The target is a PqqD family peptide modification chaperone from Clostridiaceae.

Target sequence: MIKDTQYILNPDYELRRLQNQLVLTEKNSANTNSELILLNSTGELIIENLLSKKNFKELLTIVSKAFNIQSDLILDDMNSFINNLLSKNIIIKIEK

Starting nanobody, numbered sequentially along its chain: QVQLQESGGGLVQAGGSLRLSCAASGRTFRRLNFGWFRQAPGKEREFVATIFSGDGKTYYTDSVKGRFTISRDNAKNTVYLQMNSLKPDDTAVYYCAASENRGYFSVNPNEQDYWGQGTQVTVSS

Predicted complex (target, then binder):
Amino acid sequence: MIKDTQYILNPDYELRRLQNQLVLTEKNSANTNSELILLNSTGELIIENLLSKKNFKELLTIVSKAFNIQSDLILDDMNSFINNLLSKNIIIKIEK
Amino acid sequence: QVQLQESGGGLVQAGGSLRLSCAASGRTFRRLNFGWFRQAPGKEREFVATIFSGDGKTYYTDSVKGRFTISRDNAKNTVYLQMNSLKPDDTAVYYCAASENRGYFSVNPNEQDYWGQGTQVTVSS
């Protein structure tokens, strides 16, 4: 059972509001707008909640409640999303 | 794989309008985030606009906000960029790009999964 892997936003990124929308910027970037990561509604929700550590079940519950969709119906999409963020090093795993 | 083909570029006077089209091949169109980028002579390729899959949220670079509109037609597998109130500074090769990233879109050209060939837009005084 893979229950306790926790995730957090990579500390090299920060969440910022630019012109009434949430974006990610890399802290080490020399450029401003050329290094932005734009977020859709699901991305905003997940990244905001990963400002502190969360496991997959917590994230699944958060998204399920926010969009009023049963967890089972979004499970595959959530797995794909988390894996994509990990592969791009936007979020990282935390081990105890 | 996804192939992207832009069309609709051309020569237009300042204040005019053009609509660019980006035809996408493949059954994955609905899952892709699309963006328009442009490259003026002697400059780096820069982000113009994006439209997300799913919720259809859009973003625009500051210099085109209010003048350009990105849209998508899932039935035609086509993305559009409606460009109004064109200025000479809008002169560039315009590129369609697509990303498989879920929930986010990087404005960095190097992070895009697919590119079109580009279409020239020239705005004269």

Every structure here is a model, and every effect on binding comes from a calculation on the interface, not from an experiment.

The first variant changes the nanobody by Lys57→Arg in CDR2 and Tyr104→Asp in CDR3, and it is predicted to bind worse than the starting design. Arg57 preserves the lysine's salt bridge to target Glu44. Tyr104 had rested against target Ile37, Asn84, Leu85 and Ile90, whereas aspartate makes polar contacts with Asn84 and Lys88. Replacing a ring with a charge on this largely hydrophobic patch is the likely cost, although the paired changes leave that uncertain.

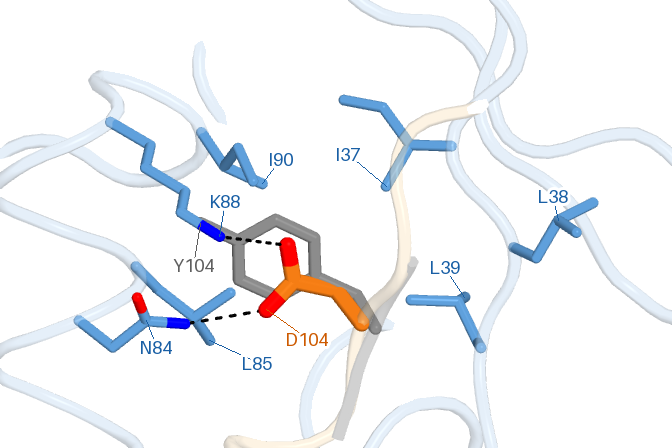
Tyr104→Asp near target Ile37, Asn84, Leu85 and Lys88, with the old side chain gray, the new one orange and target residues blue. These views use one predicted model apiece and draw its polar contacts as dashes; the text counts only contacts that most of the models share.

With Asp55→Arg in CDR2 and Gly103→Arg in CDR3, again made on the starting design, the modelled interface deteriorates. Asp55 had hydrogen-bonded to both the backbone and the side chain of target Ser41, while Arg55 finds no lasting partner. Arg103 retains the backbone hydrogen bond to target Asn40 and adds packing against Asn40, Thr42 and Phe81, apparently too little to compensate.

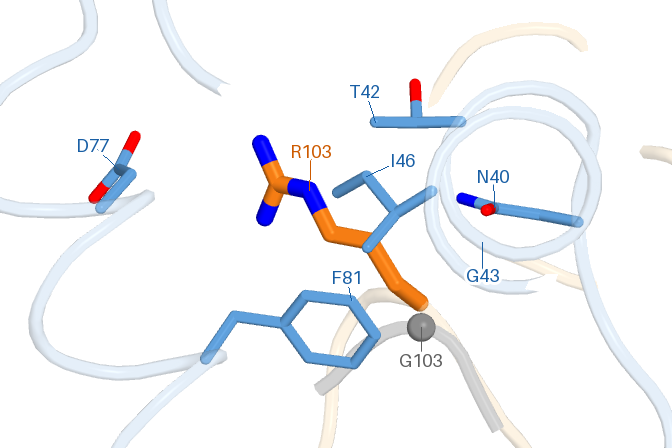
Gly103→Arg beside target Asn40, Thr42 and Phe81.

Combining Tyr59→Arg in CDR2 with Asn101→Leu in CDR3 gives a far poorer predicted binder than the starting design. Arg59 gains a salt bridge to target Glu44 but lacks the tyrosine's packing against Leu39. Leu101 cannot make the asparagine's side-chain hydrogen bond to target Asn84 and lies against Lys88 instead. Binder Phe105 also loses its packing with target Leu38, so several losses may outweigh the new charge pair.

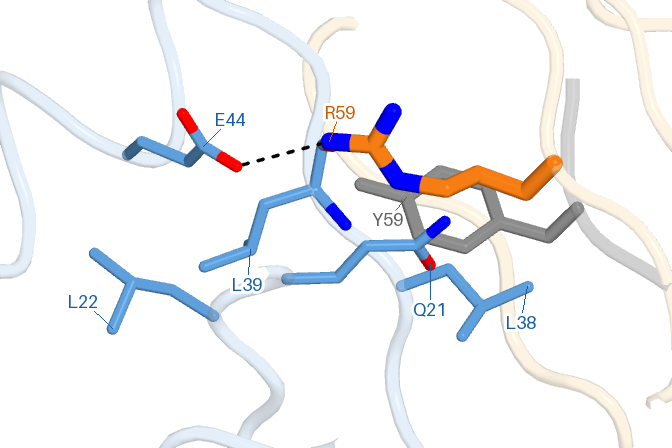
Tyr59→Arg with target Gln21, Leu38, Leu39 and Glu44.

Lys57→Arg together with Asn101→Lys is computed to be favorable. Arg57 holds the salt bridge to target Glu44, and its broad guanidinium group allows more: the residue now touches Gln21 and hydrogen-bonds to the Leu39 backbone, contacts that binder Tyr59 gives up. Lys101 still lies against target Asn84, without the former hydrogen bond. This comparison cannot divide the credit, and both changes are carried forward in the best design so far.

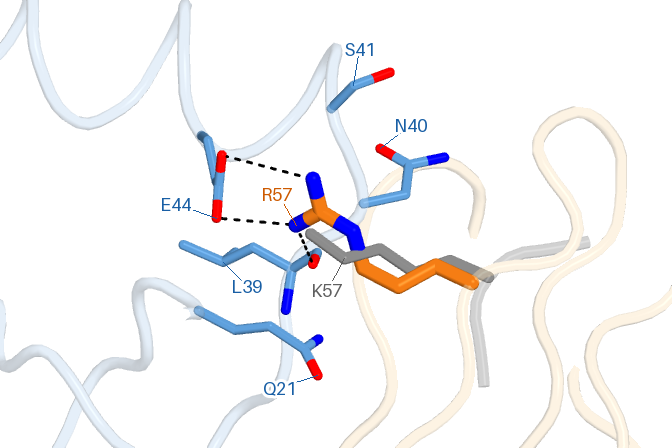
Lys57→Arg with target Gln21, Leu39, Asn40 and Glu44.

Adding Thr50→Tyr and Ser53→Ala, both in CDR2, lowers predicted affinity. Tyr50 meets target Leu38 just as threonine did, so the larger ring finds no new partner, and binder position 53 only grazes target Asn40 with either side chain. In the nanobody framework, Phe47 loses target Leu38 and Asp62 loses its hydrogen bond to target Gln19. The extra bulk may disturb the fit around Leu38.

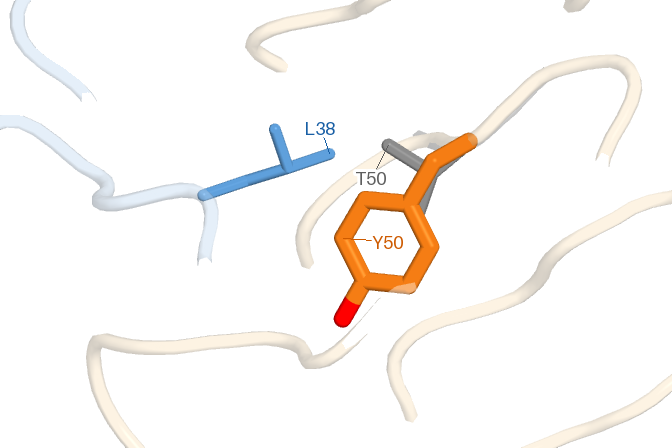
Thr50→Tyr next to target Leu38.

Tyr59→Arg, this time alone, is predicted to bind worse than the best design so far. The tyrosine here covers target Gln19, Leu36 and Leu38. Arginine keeps Leu38 and hydrogen-bonds to Gln21, but leaves Gln19 and Leu36. Because the change is isolated, it suggests that a broad ring suits this partly hydrophobic surface better than a flexible, charged chain, even one that adds a hydrogen bond.

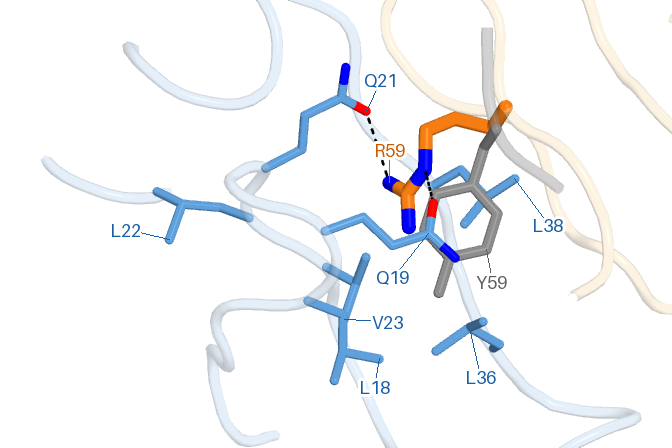
Tyr59→Arg among target Gln19, Gln21, Leu36 and Leu38.

The next variant carries Phe52→Tyr in CDR2 and Asn108→Phe in CDR3, and its predicted affinity is much lower. In the best design so far, Phe52 sits against target Leu38, Leu39 and Asn40, while Asn108 only brushes target Glu35. The variant cannot be placed reliably on the target, so there are no trustworthy new contacts to explain the result.

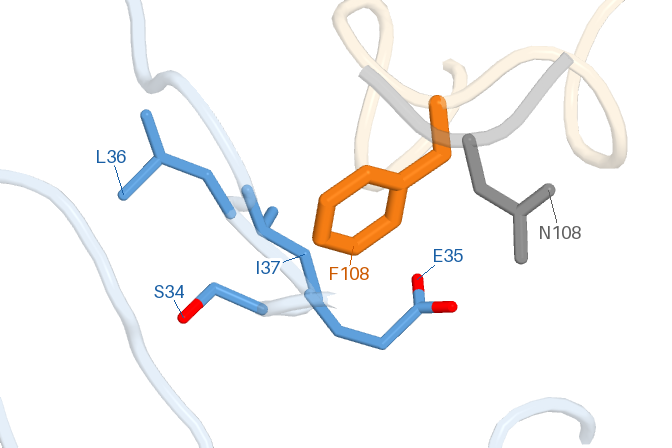
Asn108→Phe near target Ser34, Glu35 and Leu36, with the variant laid onto the earlier design's pose.

When Phe52→Tyr is paired with Tyr59→His, the modelled interface deteriorates sharply. Tyr52 retains the phenylalanine's packing and adds hydrogen bonds to the backbone of target Leu38 and Leu39. His59 hydrogen-bonds to target Gln19 and Gln21 but no longer reaches Leu36. Polar groups must shed water to enter an interface, and these new bonds may not repay that cost.

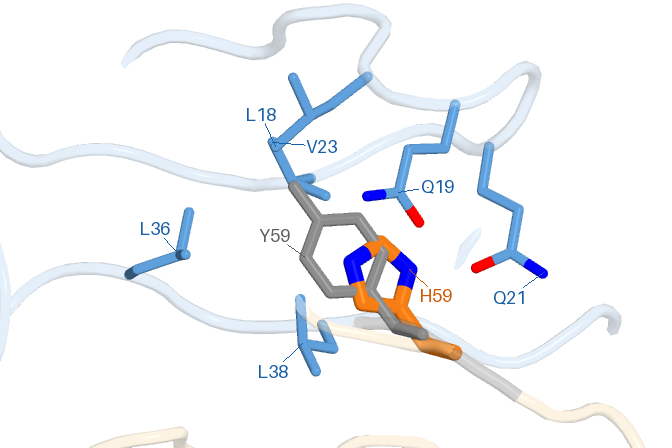
Tyr59→His among target Gln19, Gln21, Leu36 and Leu38.

Asp55→Tyr with Asn108→Asp is computed to be unfavorable. Tyr55 makes no persistent contact, forfeiting the aspartate's hydrogen bonds to target Ser41, although binder Arg57 picks up a bond to that serine. Binder position 108 stays peripheral, skimming target Ser34 in place of Glu35. As with the earlier Arg55, a large side chain seems a poor substitute for a short hydrogen-bond acceptor.

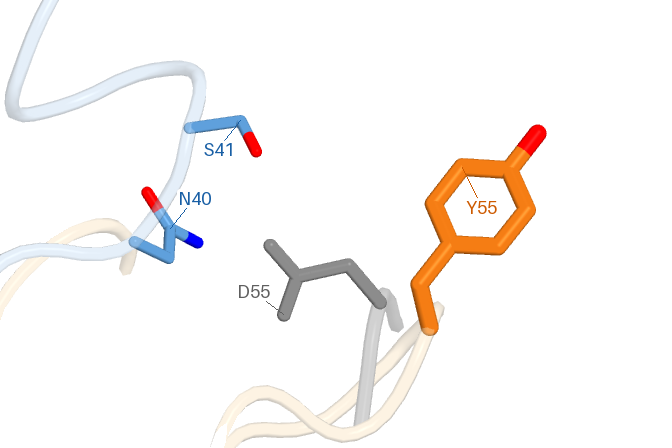
Asp55→Tyr beside target Asn40 and Ser41.

A variant with Tyr59→Val and Tyr104→Ala is predicted to bind far worse. Val59 reaches only target Leu38, giving up Gln19 and Leu36. Tyr104 had lain against target Ile37, Phe81, Asn84 and Leu85, a surface that alanine's methyl group hardly reaches. Both changes remove aromatic packing, which plausibly explains the large drop, but their shares cannot be separated.

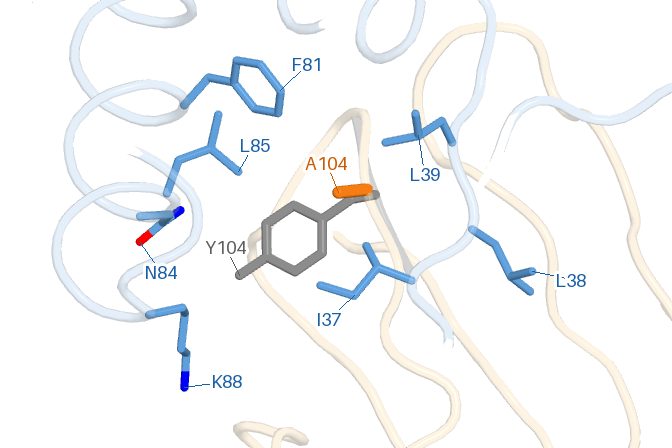
Tyr104→Ala facing target Ile37, Phe81, Asn84 and Leu85.

Phe52→Ile plus Asn108→His yields a much poorer predicted binder. Ile52 keeps target Leu38 but loses Leu39 and Asn40, while His108 settles against target Ser34. The framework contacts of binder Phe47 and Asp62 also disappear. Hydrophobicity alone may be insufficient at position 52, where a branched side chain cannot reproduce the reach of a flat ring.

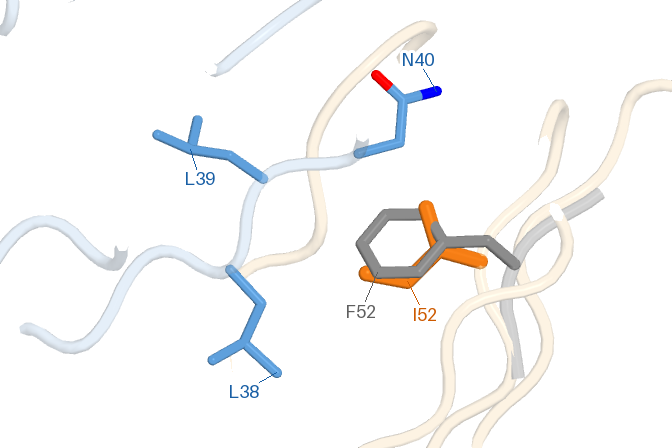
Phe52→Ile against target Leu38, Leu39 and Asn40.

Two CDR3 changes, Tyr104→Ile and Val107→Thr, are together computed to be strongly unfavorable. The nanobody docks differently, with Ile104 against target Thr42, Asp77, Met78 and Phe81. Val107 had paired its backbone with target Leu36 and packed against Leu36 and Leu38, but Thr107 has no stable contact in this arrangement. One reading is that the Tyr104 ring helps hold the whole loop in place.

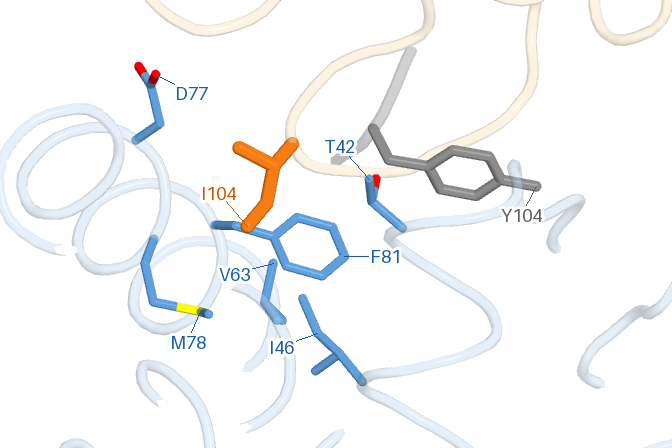
Tyr104→Ile near target Thr42, Asp77, Met78 and Phe81, with the old binder laid onto the new pose.

With the single CDR3 change Arg102→Pro, the modelled interface improves. The arginine's salt bridge to target Asp77 gives way to proline packing against Asp77 and Ser80, both in a helix, and binder Lys101 loses its contact with target Asn84. Proline restricts the backbone and may steady the loop against the helix, whereas a salt bridge from a flexible side chain can be worth little. Pro102 joins the best design so far.

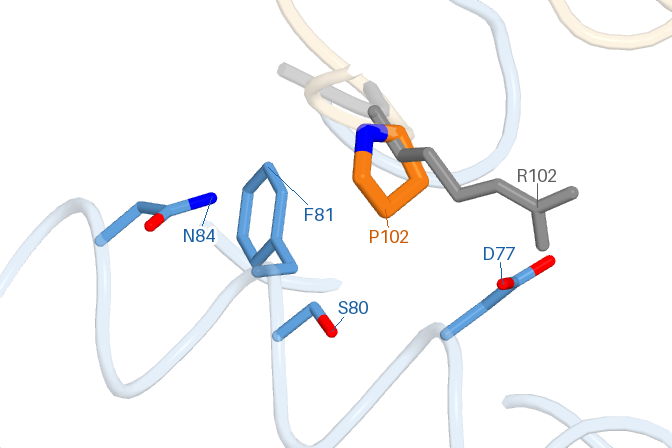
Arg102→Pro beside target Asp77, Ser80, Phe81 and Asn84.

Predicted affinity is far lower after Arg31→Ser in CDR1 and Thr58→Gly in CDR2. In the best design so far, Arg31 forms a salt bridge with target Asp77, which the short, neutral serine cannot replace. Binder position 58 scarcely meets target Gln21 before or after, but glycine may loosen CDR2, and the neighboring Arg57 does lose its packing against target Asn40. Either change could contribute.

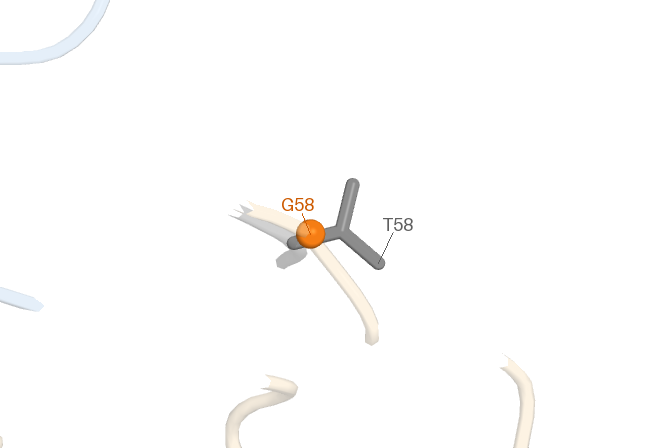
Thr58→Gly, with no target residue close enough to be drawn.

Arg31→Leu with Phe105→Lys in CDR3 is predicted to bind much worse. Leucine gives up the salt bridge to target Asp77. Lys105 maintains the backbone hydrogen bond to target Leu38 but not the ring's packing there. Binder Phe47 also leaves that leucine, and binder Pro102 loses target Asp77 and Ser80, suggesting a weaker fit on both the strand and the helix.

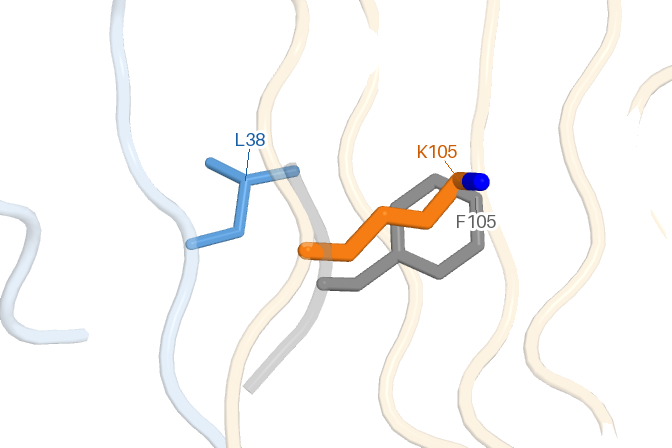
Phe105→Lys next to target Leu38.

Gly54→Ala in CDR2 and Val107→Thr together make a better predicted binder. Ala54 makes only glancing contact with target Asn40, where glycine had no steady contact. Thr107, similar in shape to valine, preserves the backbone pairing with target Leu36 and the packing against Leu36 and Leu38, while its hydroxyl adds a hydrogen bond to the Leu36 backbone. Binder Ser106 takes over from Asn108 in bonding to target Glu35, and binder Phe105 loses its side-chain packing. The threonine's extra bond is a plausible source of the gain, though neither change is isolated. Its earlier lack of contact came alongside Ile104, in a different pose. Both changes enter the best design so far.

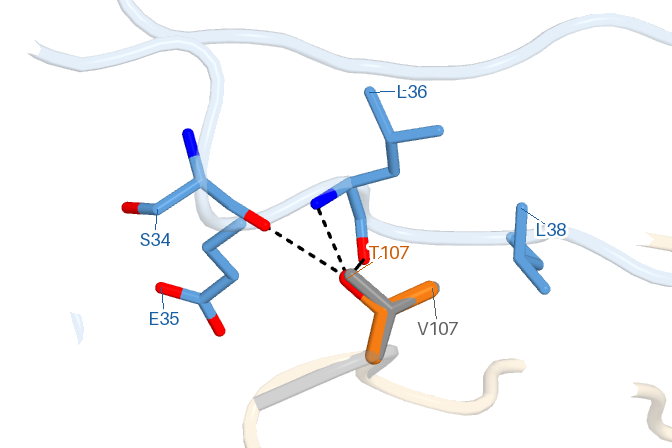
Val107→Thr with target Ser34, Glu35, Leu36 and Leu38.

Lys101→Asn, which restores the starting residue, is computed to be unfavorable. Both side chains lie against target Asn84, so the direct contacts do not explain the difference, though binder Thr50, Tyr59 and Pro102 each lose some packing. This single change does show that the predictions prefer lysine to asparagine in the present background.

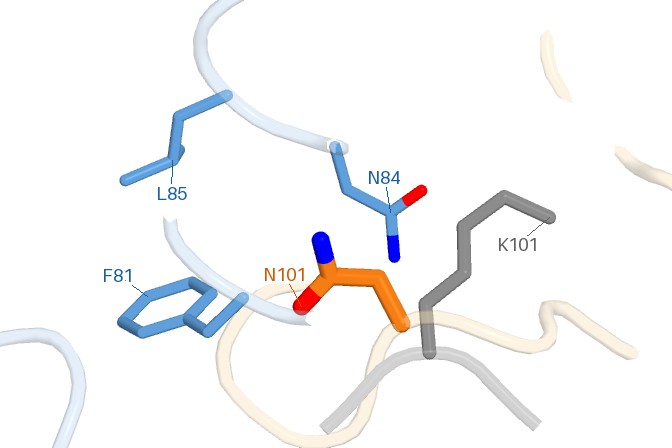
Lys101→Asn near target Phe81, Asn84 and Leu85.

Tyr59→Glu on its own lowers predicted affinity. The tyrosine by now spans target Leu18, Gln19, Gln21, Leu36 and Leu38, of which glutamate retains only Leu38. The backbone of binder Tyr60 also loses its hydrogen bond to target Gln19. Since either charge is unfavorable at position 59, the ring's coverage is probably what matters.

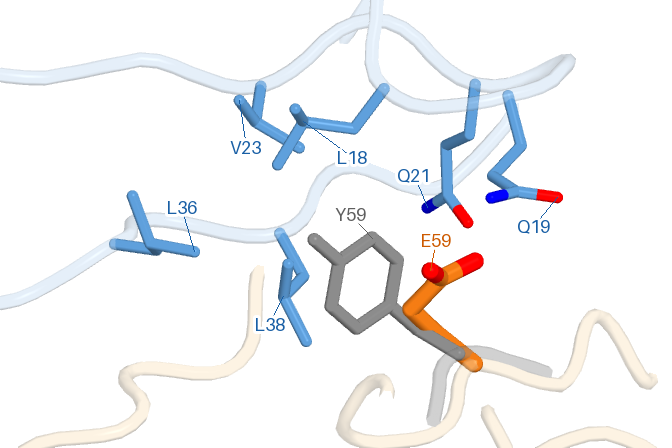
Tyr59→Glu among target Leu18, Gln19, Gln21, Leu36 and Leu38.

With Arg31→Ala and Pro102→Ser, the modelled interface deteriorates. Alanine cannot form the salt bridge to target Asp77, and serine only skims the helix where proline had packed against Asp77 and Ser80. Both changes reduce contact with the same part of the target, and serine may also leave the loop more mobile. Neither is kept.

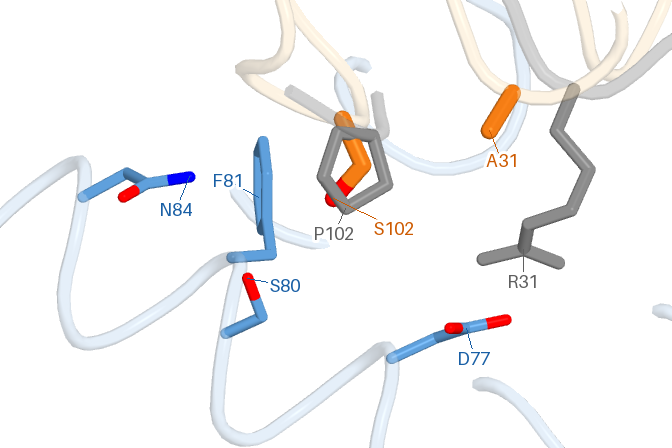
Pro102→Ser and Arg31→Ala near target Asp77, Ser80, Phe81 and Asn84.

The best design overall carries Gly54→Ala, Lys57→Arg, Asn101→Lys, Arg102→Pro and Val107→Thr, and it is predicted to bind far better than the starting nanobody, with a confidently modelled interface.

Final sequence: QVQLQESGGGLVQAGGSLRLSCAASGRTFRRLNFGWFRQAPGKEREFVATIFSADGRTYYTDSVKGRFTISRDNAKNTVYLQMNSLKPDDTAVYYCAASEKPGYFSTNPNEQDYWGQGTQVTVSS

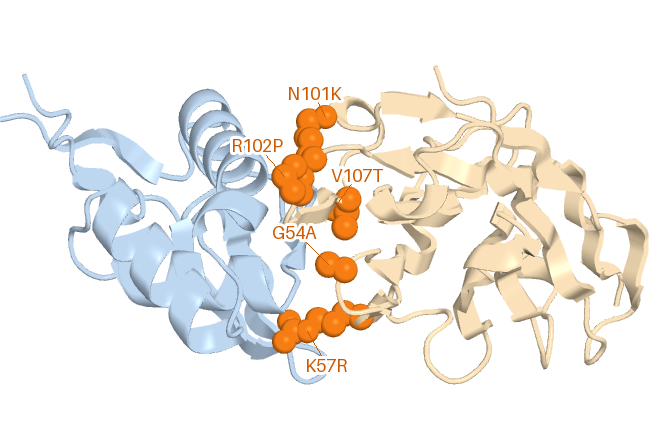
The whole final complex, with the target pale blue, the binder pale orange and the side chains that differ from the start shown as orange spheres.

Against this target, the predictions favor a CDR3 that pairs backbone to backbone, with binder positions 103, 105 and 107 bonded to target Asn40, Leu38 and Leu36 respectively. Around this pairing they favor aromatic side chains: Phe52 over target Leu38 to Asn40, Tyr59 across target Gln19, Leu36 and Leu38, and Tyr104 on the patch formed by target Ile37, Phe81, Asn84 and Leu85. With Tyr104 in place, threonine at binder position 107 offers both packing and a hydrogen bond.

The favored polar residues have well-matched partners: Asp55 for target Ser41, Arg57 for target Glu44 and the Leu39 backbone, and Arg31 for target Asp77, although the evidence for each comes from paired changes. Single changes support Tyr59 and, along the target helix, Lys101 and the compact, rigid Pro102.

The predictions disfavor designs that shrink or charge the rings at binder positions 52, 59 and 104, or that give up Asp55 or Arg31. A hydroxyl on Phe52, extra bulk at 50, glycine at 58 and lysine at 105 also call for caution, though each appears only alongside another change. In these models, a new hydrogen bond or salt bridge seldom makes up for replacing a well-packed ring.